# Antibody swaps against a ribbon-helix-helix protein

The target is a ribbon-helix-helix domain-containing protein from Pseudomonadota.

Target sequence (residues cited without a prefix): MLLETARMLNLDDAKLEKHSVTISGHRTSISLEKGFWRHLRQYAEQESISMNELVKQIDEARTGSLSGALRSFVLKQLEDHIAKLQG

Starting antibody Fv (heavy chain H: and light chain L:, each numbered sequentially): VH: QVQLQQSGPRLVRPSQTLSLTCAISGDSIDGLYYEWSWIRQSPSRGLEWLGRTLPFFPDTNDYAVSVKSRITVNPDTSRNQFTLQLNSVTPEDTALYYCARRRFIIRKGSDYRGDYWGQGTLVTVSS VL: QSALTQPASVSGSPGQSITISCTGTSSDPINLNSLNWYQQHPDKAPKVLLYEVSKRPSGVSSRFSGSKSGNTASLTISGLQAEDQADYHCSSRTSSGHRVFGGGTKLTVL

The two are predicted to dock like this:
């Protein structure tokens, strides 16, 4: 169960990647683990918006750090997905 | 149909706590893409954003500087509602209070219809 | 006062175009790219007219348009109609992330 979940996670997903995004006319550099970037890309596609637009919209909603908000967004999406599979 | 239905007292005495409730139907308060806000309106101040909760993010509450020492906005997922608690009220807190939902992730080409607002609750603070 | 300044009132005749301005102050920087416009009729809640400067929600007439230049956002109403008589509010985020509203503009249709 937990081991099956760990096997599904690509360990390469833990490597940090730095991406430059443009927010309100300003370039901002963000470092997140590759797995987070992969999920954020998926969520942007689901909403039919660019990665840049998704990051901008999360930035506008956050109260803490942008990288922390992005990780929390992914975590909550995964938790919601798991809850739907168990229901 | 998403609807925000407000309830709470219409008269509150100075120094007491103003408590208002916003109940949601047609959607869930813990939906992934929404922030839930309280806004008030008075002739002297116009529209004034008070604060919001984002149940989706940890430590997500954010409050206007003018009230942050006295305000709490709480989600209640079990009752599908969120509340405003404003402590130590004065007559300057007399206003028409609104709750509102805003989708902070806006899809391209979606049926985005803007914010949803409650019907408003006129609260008078007086002796 | 408000970090967003609007004229207190504007007026126009049916069929004309009018523009309502919303200007940020230098003391609390405003992210004009996130600026929304609200329309509010008497005894009703405000309703989003435009978001992110110029984007219209579903159901909002194309007579409403928005733009920005420098530190000023503008709402333009073309083909003015009697039902456009309302209060109009701009709102945006400060650099600290807090939302603020302009003081509001009363539009009178003559």

All structures and binding effects here are computed predictions that only experiments could confirm.

## 1. H:Leu32Phe/L:Glu52Thr

H:Leu32 rests against Lys76, Gln77 and Asp80, while L:Glu52 forms a salt bridge with Lys56 near the like-charged Glu53 and Glu60. Where does this variant land relative to the incumbent, meaning the best design so far?

Below it, by prediction, so the starting design stays. The variant has no reliable modelled structure, but losing the salt bridge may outweigh any relief from repulsion.

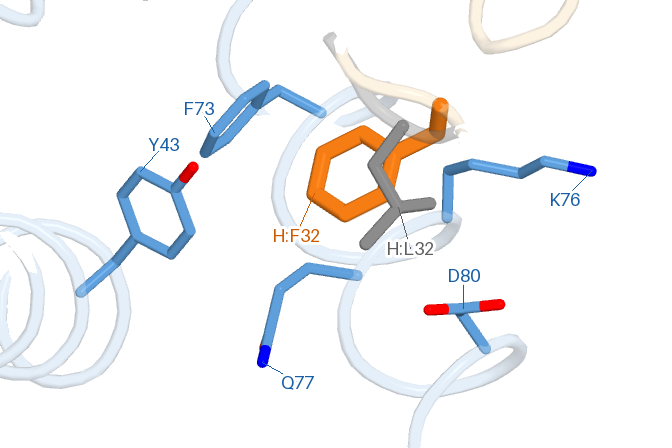
H:Leu32Phe, with the old side chain gray, the new one orange, and target residues including Lys76, Gln77 and Asp80 blue. In every panel, a dashed line is a polar contact in that particular model; only those that persist from model to model count as bonds in the text.

## 2. H:Arg107Lys/H:Lys108Arg

In the CDR-H3 loop, H:Arg107 makes a salt bridge with Glu47, and H:Lys108 lies against Ser48. Will exchanging them let the binder engage the target more strongly?

No, it is predicted to engage less strongly, and its new contacts are uncertain. Net charge is unchanged, which suggests that the shape or reach of a charged side chain matters here.

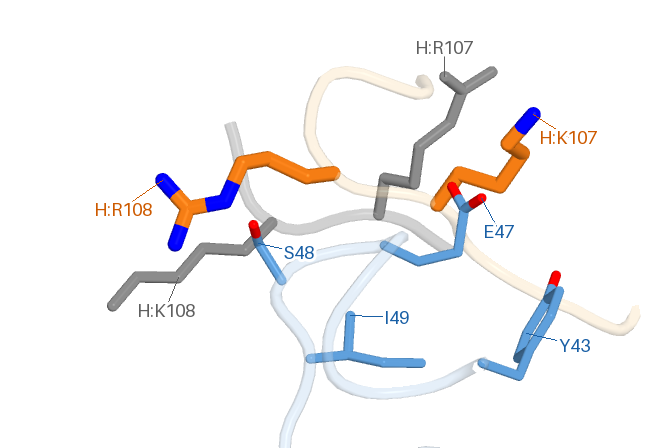
H:Arg107Lys/H:Lys108Arg beside Glu47 and Ser48.

## 3. H:Thr60Ser/L:Arg93Gly

H:Thr60 grazes Thr63, while L:Arg93 in CDR-L3 leans on Glu60 and hydrogen-bonds to its backbone. What impact do these swaps have on binding strength?

Predicted strength decreases sharply. No dependable complex emerges, but glycine has no side chain to replace arginine's contacts and may loosen the loop. The serine's share cannot be separated out.

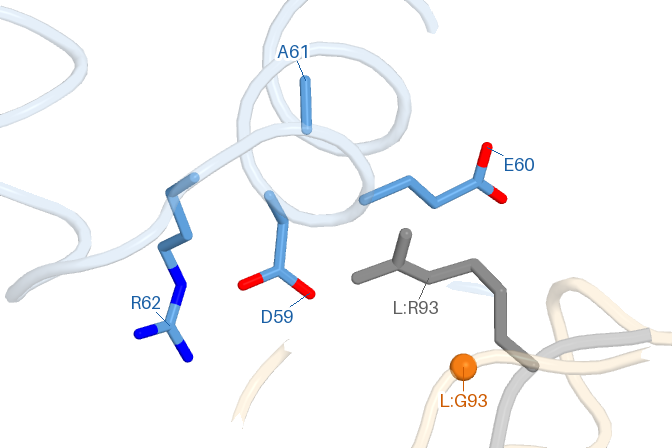
L:Arg93Gly near Asp59, Glu60 and Arg62.

## 4. H:Phe56Pro/L:Asn33Ile

H:Phe56 in CDR-H2 presses against Phe73 and Lys76, and L:Asn33 in CDR-L1 touches Ser24. Where does this variant stand against the incumbent?

Far below it in the predictions, with no clear placement on the target. Proline removes an aromatic surface and constrains the backbone, while isoleucine puts a nonpolar group beside a polar residue. Either could hurt.

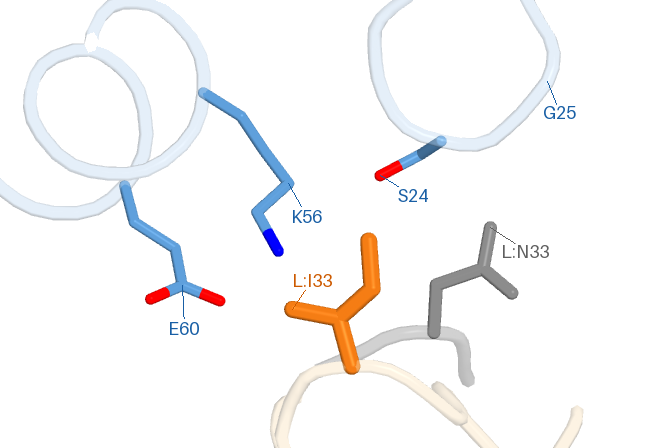
L:Asn33Ile with Ser24, Gly25 and Lys56.

## 5. H:Tyr33Leu/L:Asn33Asp

H:Tyr33 in CDR-H1 hydrogen-bonds to Glu47 and Gln77 and also meets Phe73. L:Asn33 sits against Ser24. Will these swaps make the binder engage more strongly?

No, weaker binding is expected. The new arrangement is unresolved, although leucine cannot reproduce tyrosine's side-chain hydrogen bonds, a plausible cost. This pairing does not reveal what the aspartate does alone.

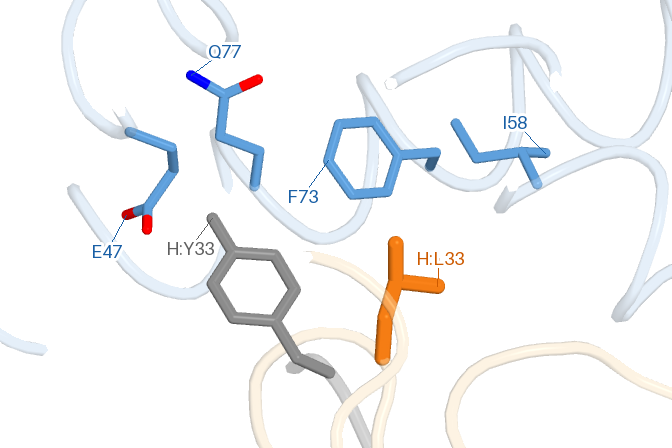
H:Tyr33Leu among Glu47, Phe73 and Gln77.

## 6. H:Arg52Leu/L:Ser34Asp

H:Arg52 in CDR-H2 hydrogen-bonds to the backbone of Ala61, and L:Ser34 just brushes Glu60. How do these swaps affect binding strength?

Computed strength falls steeply, and the complex cannot be modelled with confidence. Leucine gives up a hydrogen-bond donor, and aspartate may be repelled by Glu60.

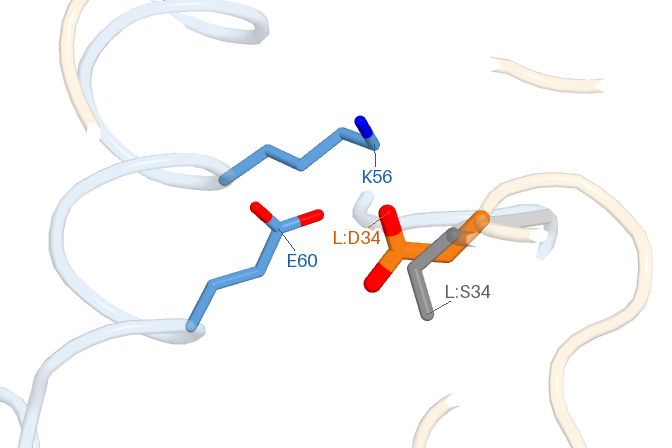
L:Ser34Asp next to Lys56 and Glu60.

## 7. H:Leu32Trp/L:Arg93Lys

H:Leu32 contacts the helical residues Lys76, Gln77 and Asp80, while L:Arg93 bonds to the Glu60 backbone. Where does this variant land relative to the incumbent?

It is predicted to land below, without a trustworthy structure. Tryptophan may be too bulky for this polar patch, or lysine may keep arginine's charge without matching its hydrogen-bond geometry.

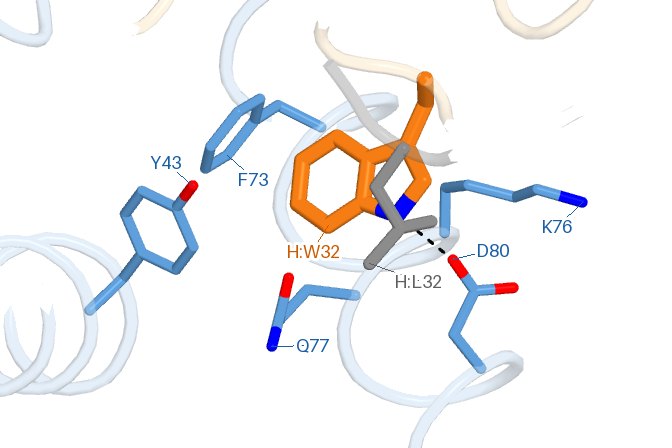
H:Leu32Trp facing Lys76, Gln77 and Asp80.

## 8. H:Phe56Tyr/H:Ile105Leu

H:Phe56 lies against Phe73 and Lys76, and H:Ile105 in CDR-H3 nestles among Glu47, Leu54 and Phe73. Will this pair let the binder hold the target more strongly?

No, less strongly, according to the prediction. The new contacts are uncertain. Both swaps are conservative, so the packing around Phe73 may be sensitive to an added hydroxyl or a shifted branch.

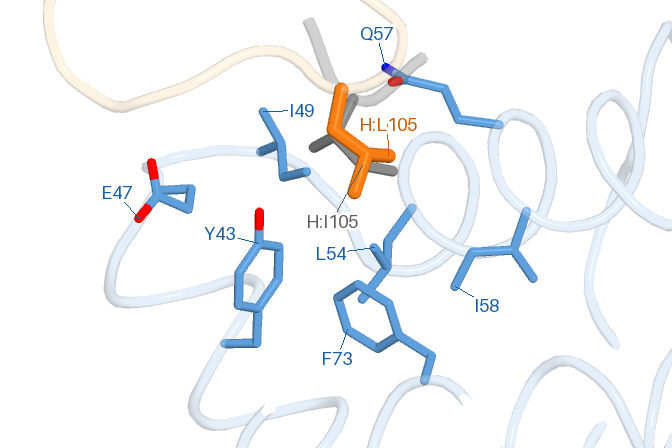
H:Ile105Leu amid Glu47, Leu54, Gln57 and Phe73.

## 9. H:Tyr33Phe/L:Asn31Glu

H:Tyr33 hydrogen-bonds to Glu47 and Gln77, as L:Asn31 does to Ser24. What happens to binding strength with these swaps?

It is predicted to drop greatly, and no firm binding geometry is found. Phenylalanine keeps the ring but lacks the hydroxyl, while glutamate is longer than asparagine and lacks its donor. Hydrogen bonds may therefore fail at both sites.

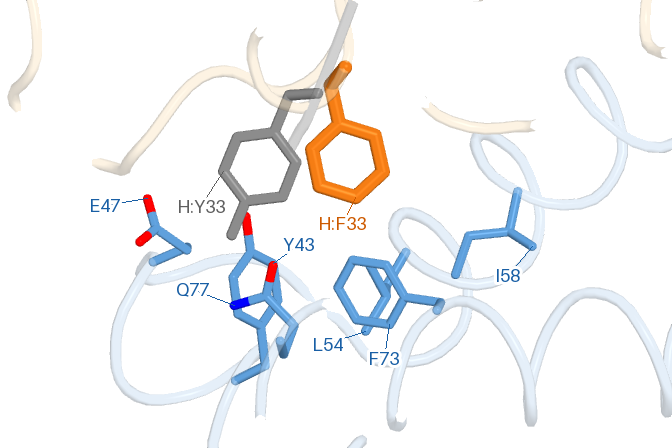
H:Tyr33Phe with Glu47, Phe73 and Gln77.

## 10. H:Phe56Pro/L:Asn31Ser

The H:Phe56 ring meets Phe73 and Lys76, and L:Asn31 hydrogen-bonds to Ser24. Where does this variant place against the incumbent?

Far below it, as computed, so the starting design still stands. Its contacts cannot be assigned reliably. Both variants containing H:Phe56Pro fare very poorly, which casts suspicion on proline, although neither tests it alone.

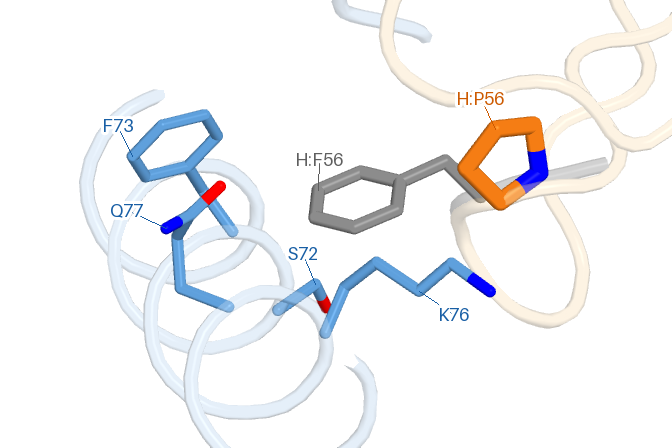
H:Phe56Pro beside Ser72, Phe73 and Lys76.

## 11. H:Glu35Ile/L:Asn33Asp

H:Glu35 in CDR-H1 has no consistent contact with the target, and L:Asn33 rests on Ser24. Will these swaps let the binder engage more strongly?

Yes, stronger binding is predicted, and both swaps enter the new incumbent. H:Ile35 only grazes Ala61 and L:Asp33 only brushes Ser24. Meanwhile, H:Tyr33 loses its packing against Glu47, as does H:Ile105 against Leu54. These contacts do not explain the gain. One possibility is that removing a negative charge near the target's acidic Glu60 helps.

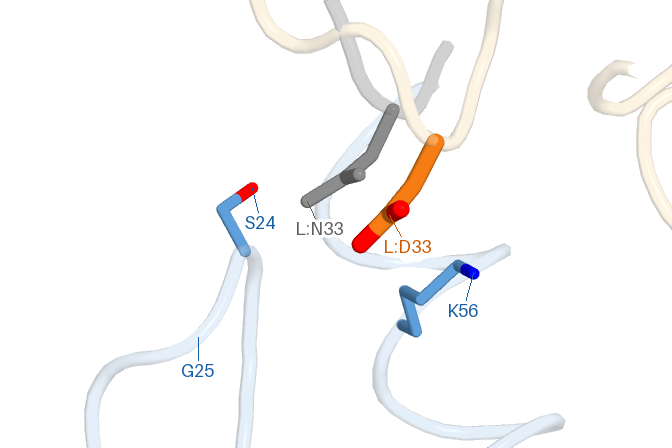
L:Asn33Asp near Ser24, Gly25 and Lys56.

## 12. H:Arg107Asn/H:Lys108Thr

In the new incumbent, H:Arg107 lies against Glu47. H:Lys108 touches Ser48 and shares a backbone-to-backbone hydrogen bond with Glu47. What impact does this pair have on binding strength?

Predicted strength decreases. H:Asn107 hydrogen-bonds to Glu47 and H:Thr108 to the Ser48 backbone, and some packing is gained elsewhere. However, Glu47 loses its salt bridge with H:Arg103 and its contact with H:Ile105. Neutral hydrogen bonds may be a poor substitute for positive charge around this glutamate.

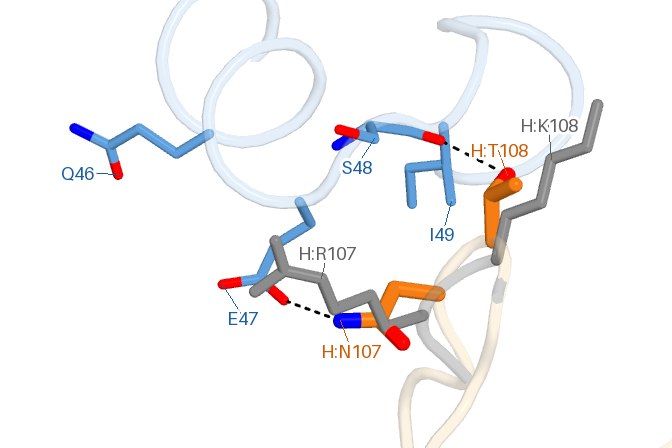
H:Arg107Asn/H:Lys108Thr alongside Gln46, Glu47 and Ser48.

## 13. H:Arg103Ser/H:Ile105Leu

H:Arg103 forms a salt bridge with Glu47, and H:Ile105 fits against Glu47 and Phe73. Where does this variant land relative to the incumbent?

Far below it in predicted binding. H:Ser103 makes no lasting target contact. H:Leu105 meets Tyr43, Gln57 and Phe73, with a backbone hydrogen bond to Gln57, while neighboring H:Phe104 loses Phe73. The missing salt bridge and the rearranged packing probably both contribute.

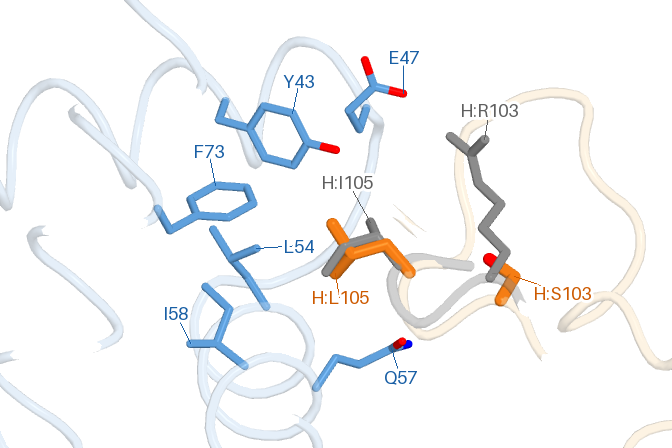
H:Arg103Ser/H:Ile105Leu with Tyr43, Glu47, Gln57 and Phe73.

## 14. H:Leu32Arg/L:Leu32Ile

H:Leu32 now rests against Asp80, while L:Leu32 in CDR-L1 has no stable partner on the target. Will these swaps let the binder engage more strongly?

Yes, modelled binding is stronger, and both are carried forward. H:Arg32 hydrogen-bonds to Gln77 and forms a salt bridge with Asp80, though it also approaches the like-charged Lys84. L:Ile32 reaches Ser24, and L:Asp33 gains contact with Lys56.

A flexible, polar arginine plausibly suits this helix face better than leucine or the aromatics tried earlier. The light-chain swap may share the credit.

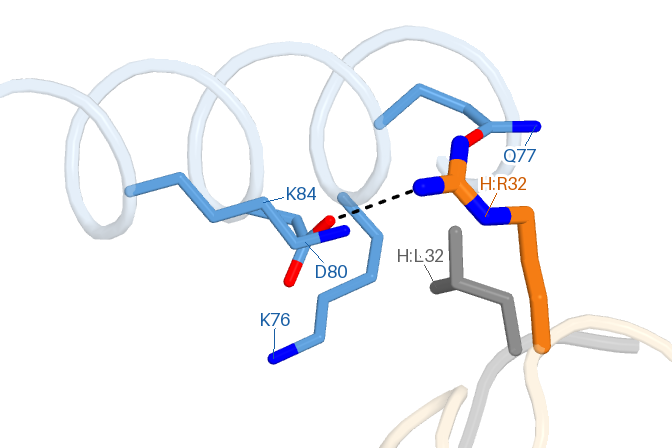
H:Leu32Arg facing Gln77, Asp80 and Lys84.

## 15. H:Leu54Ile/H:Lys108Arg

H:Leu54 in CDR-H2 skims Ala61. H:Lys108 touches Ser48 and bonds to Glu47, backbone to backbone. How does this pair affect binding strength?

Predicted strength increases, making this variant the incumbent. H:Ile54 settles against Ala61, and H:Arg108 keeps lysine's contacts while adding a hydrogen bond to the Ser48 backbone. H:Arg52 also gains a bond to the Glu60 backbone, and H:Ile35 shifts from Ala61 to Glu60.

A closer fit around Ala61 and the extra bonds may both help. H:Lys108Arg also appears in variant 2, so the loss there may reflect H:Arg107Lys or the different background.

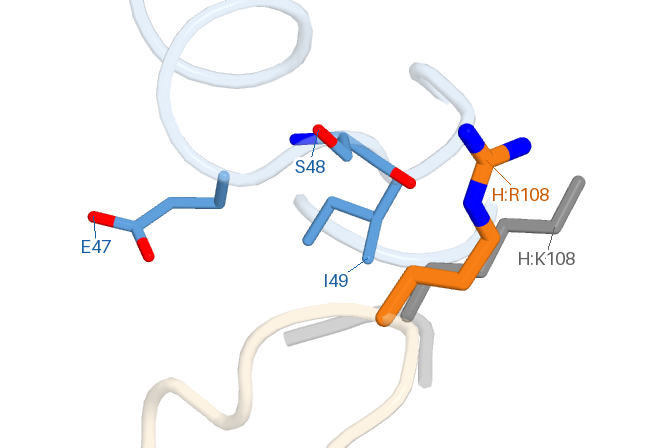
H:Lys108Arg beside Glu47, Ser48 and Ile49.

## 16. H:Tyr33Lys/L:Ile32Tyr

H:Tyr33 leans on Phe73 and hydrogen-bonds to Gln77, while L:Ile32 lies over Ser24 and Gly25. Where does this variant stand against the incumbent?

The prediction puts it far below. Neither new residue holds a target contact, and the losses spread: H:Arg32 gives up its bond to Gln77, H:Ile35 leaves Glu60, and H:Ile105 leaves Phe73. Lysine probably cannot replace a ring against Phe73, and tyrosine may be too large to sit as L:Ile32 does.

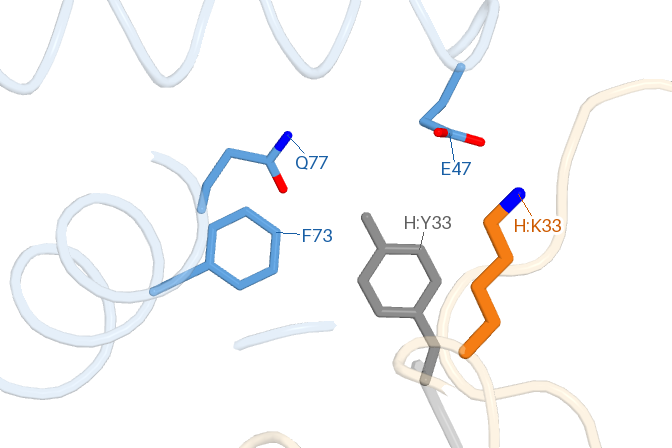
H:Tyr33Lys near Glu47, Phe73 and Gln77.

## 17. H:Ile35His/H:Arg52Gly

H:Ile35 touches Glu60, and H:Arg52 hydrogen-bonds to the backbone of Glu60, Ala61 and Arg62. Will these swaps let the binder engage more strongly?

No, it is expected to engage less strongly. Neither replacement keeps in contact with the target. H:Ile54 and H:Phe57 lose Ala61, while H:Phe56 trades Phe73 for Asp80. Arginine's hold on the backbone may help position the surrounding loop, though histidine could also contribute to the loss.

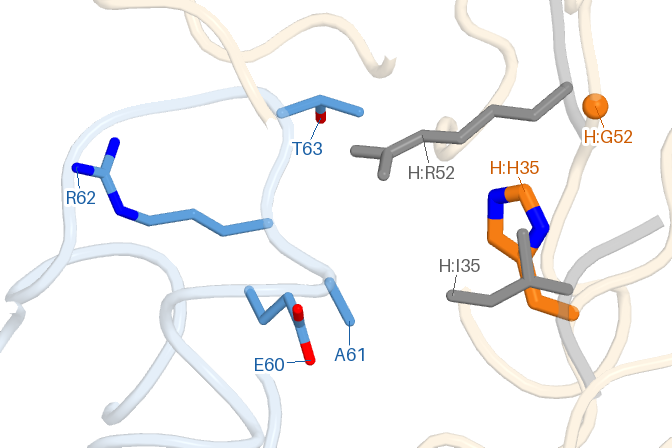
H:Ile35His/H:Arg52Gly with Glu60, Ala61 and Arg62.

## 18. H:Phe56Ile/H:Phe104His

H:Phe56 lies against Phe73, Lys76 and Gln77, and H:Phe104 in CDR-H3 spans Glu60, Ala61 and Phe73. What impact do these swaps have on binding strength?

Computed strength decreases sharply, and the incumbent stays. No reliable structure shows the new contacts. A smaller aliphatic side chain and a more polar ring likely cover the surface around Phe73 less well than the phenylalanines do.

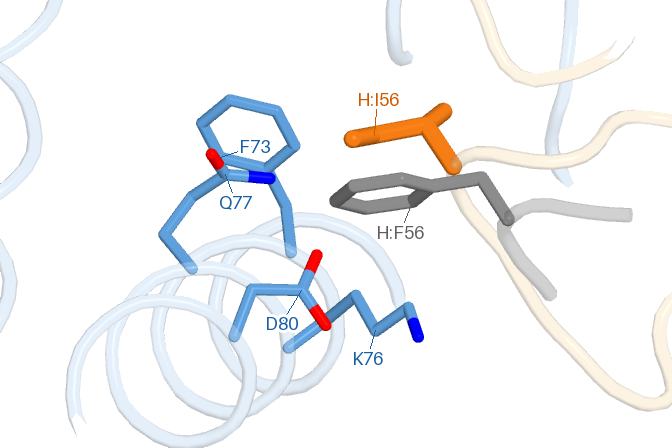
H:Phe56Ile next to Phe73, Lys76 and Gln77.

## The resulting design

Variant 15 is the best overall, with predicted binding far better than the starting design's. It carries H:Leu32Arg/H:Glu35Ile/H:Leu54Ile/H:Lys108Arg and L:Leu32Ile/L:Asn33Asp.

Final sequence: VH: QVQLQQSGPRLVRPSQTLSLTCAISGDSIDGRYYIWSWIRQSPSRGLEWLGRTIPFFPDTNDYAVSVKSRITVNPDTSRNQFTLQLNSVTPEDTALYYCARRRFIIRRGSDYRGDYWGQGTLVTVSS VL: QSALTQPASVSGSPGQSITISCTGTSSDPINIDSLNWYQQHPDKAPKVLLYEVSKRPSGVSSRFSGSKSGNTASLTISGLQAEDQADYHCSSRTSSGHRVFGGGTKLTVL

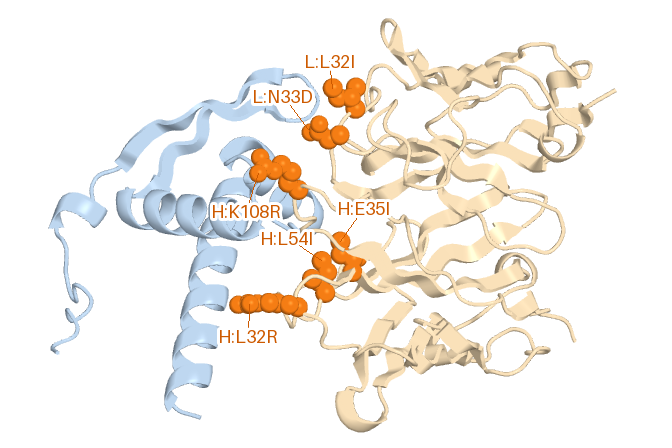
The whole final complex, with the target pale blue, the binder pale orange, and side chains that differ from the start as orange spheres.

## What this target wants from a binder

Every variant pairs two swaps, so preferences at single positions are inferences.

Around Phe73 and Ala61, the predictions favor aromatic and branched nonpolar side chains: H:Tyr33, H:Ile54, H:Phe56, H:Phe57, H:Phe104 and H:Ile105. At the polar edge of this patch, they favor hydrogen bonds to Gln77 from H:Tyr33 and H:Arg32.

Near Glu47 and Ser48, they favor long, positive side chains, with arginine at H:103, H:107 and H:108, although H:Arg103 shows no salt bridge in the final model. The stretch from Asp59 to Arg62 also appears to suit arginine. H:Arg52 bonds to its backbone, H:Arg102 pairs with Glu60 and L:Arg93 pairs with Asp59, while the uncharged H:Ile35 rests alongside.

At the Ser24 loop, the favored residues are modest in size. L:Asn31 supplies a hydrogen bond, L:Ile32 supplies packing, and L:Asp33 joins L:Glu52 in pairing with Lys56.

The predictions argue against removing rings around Phe73, dropping the H:Tyr33 hydroxyl, stripping positive charge near Glu47, adding acid beside Glu60, or shortening H:Arg52 or L:Arg93. Even conservative swaps around Phe73 call for caution.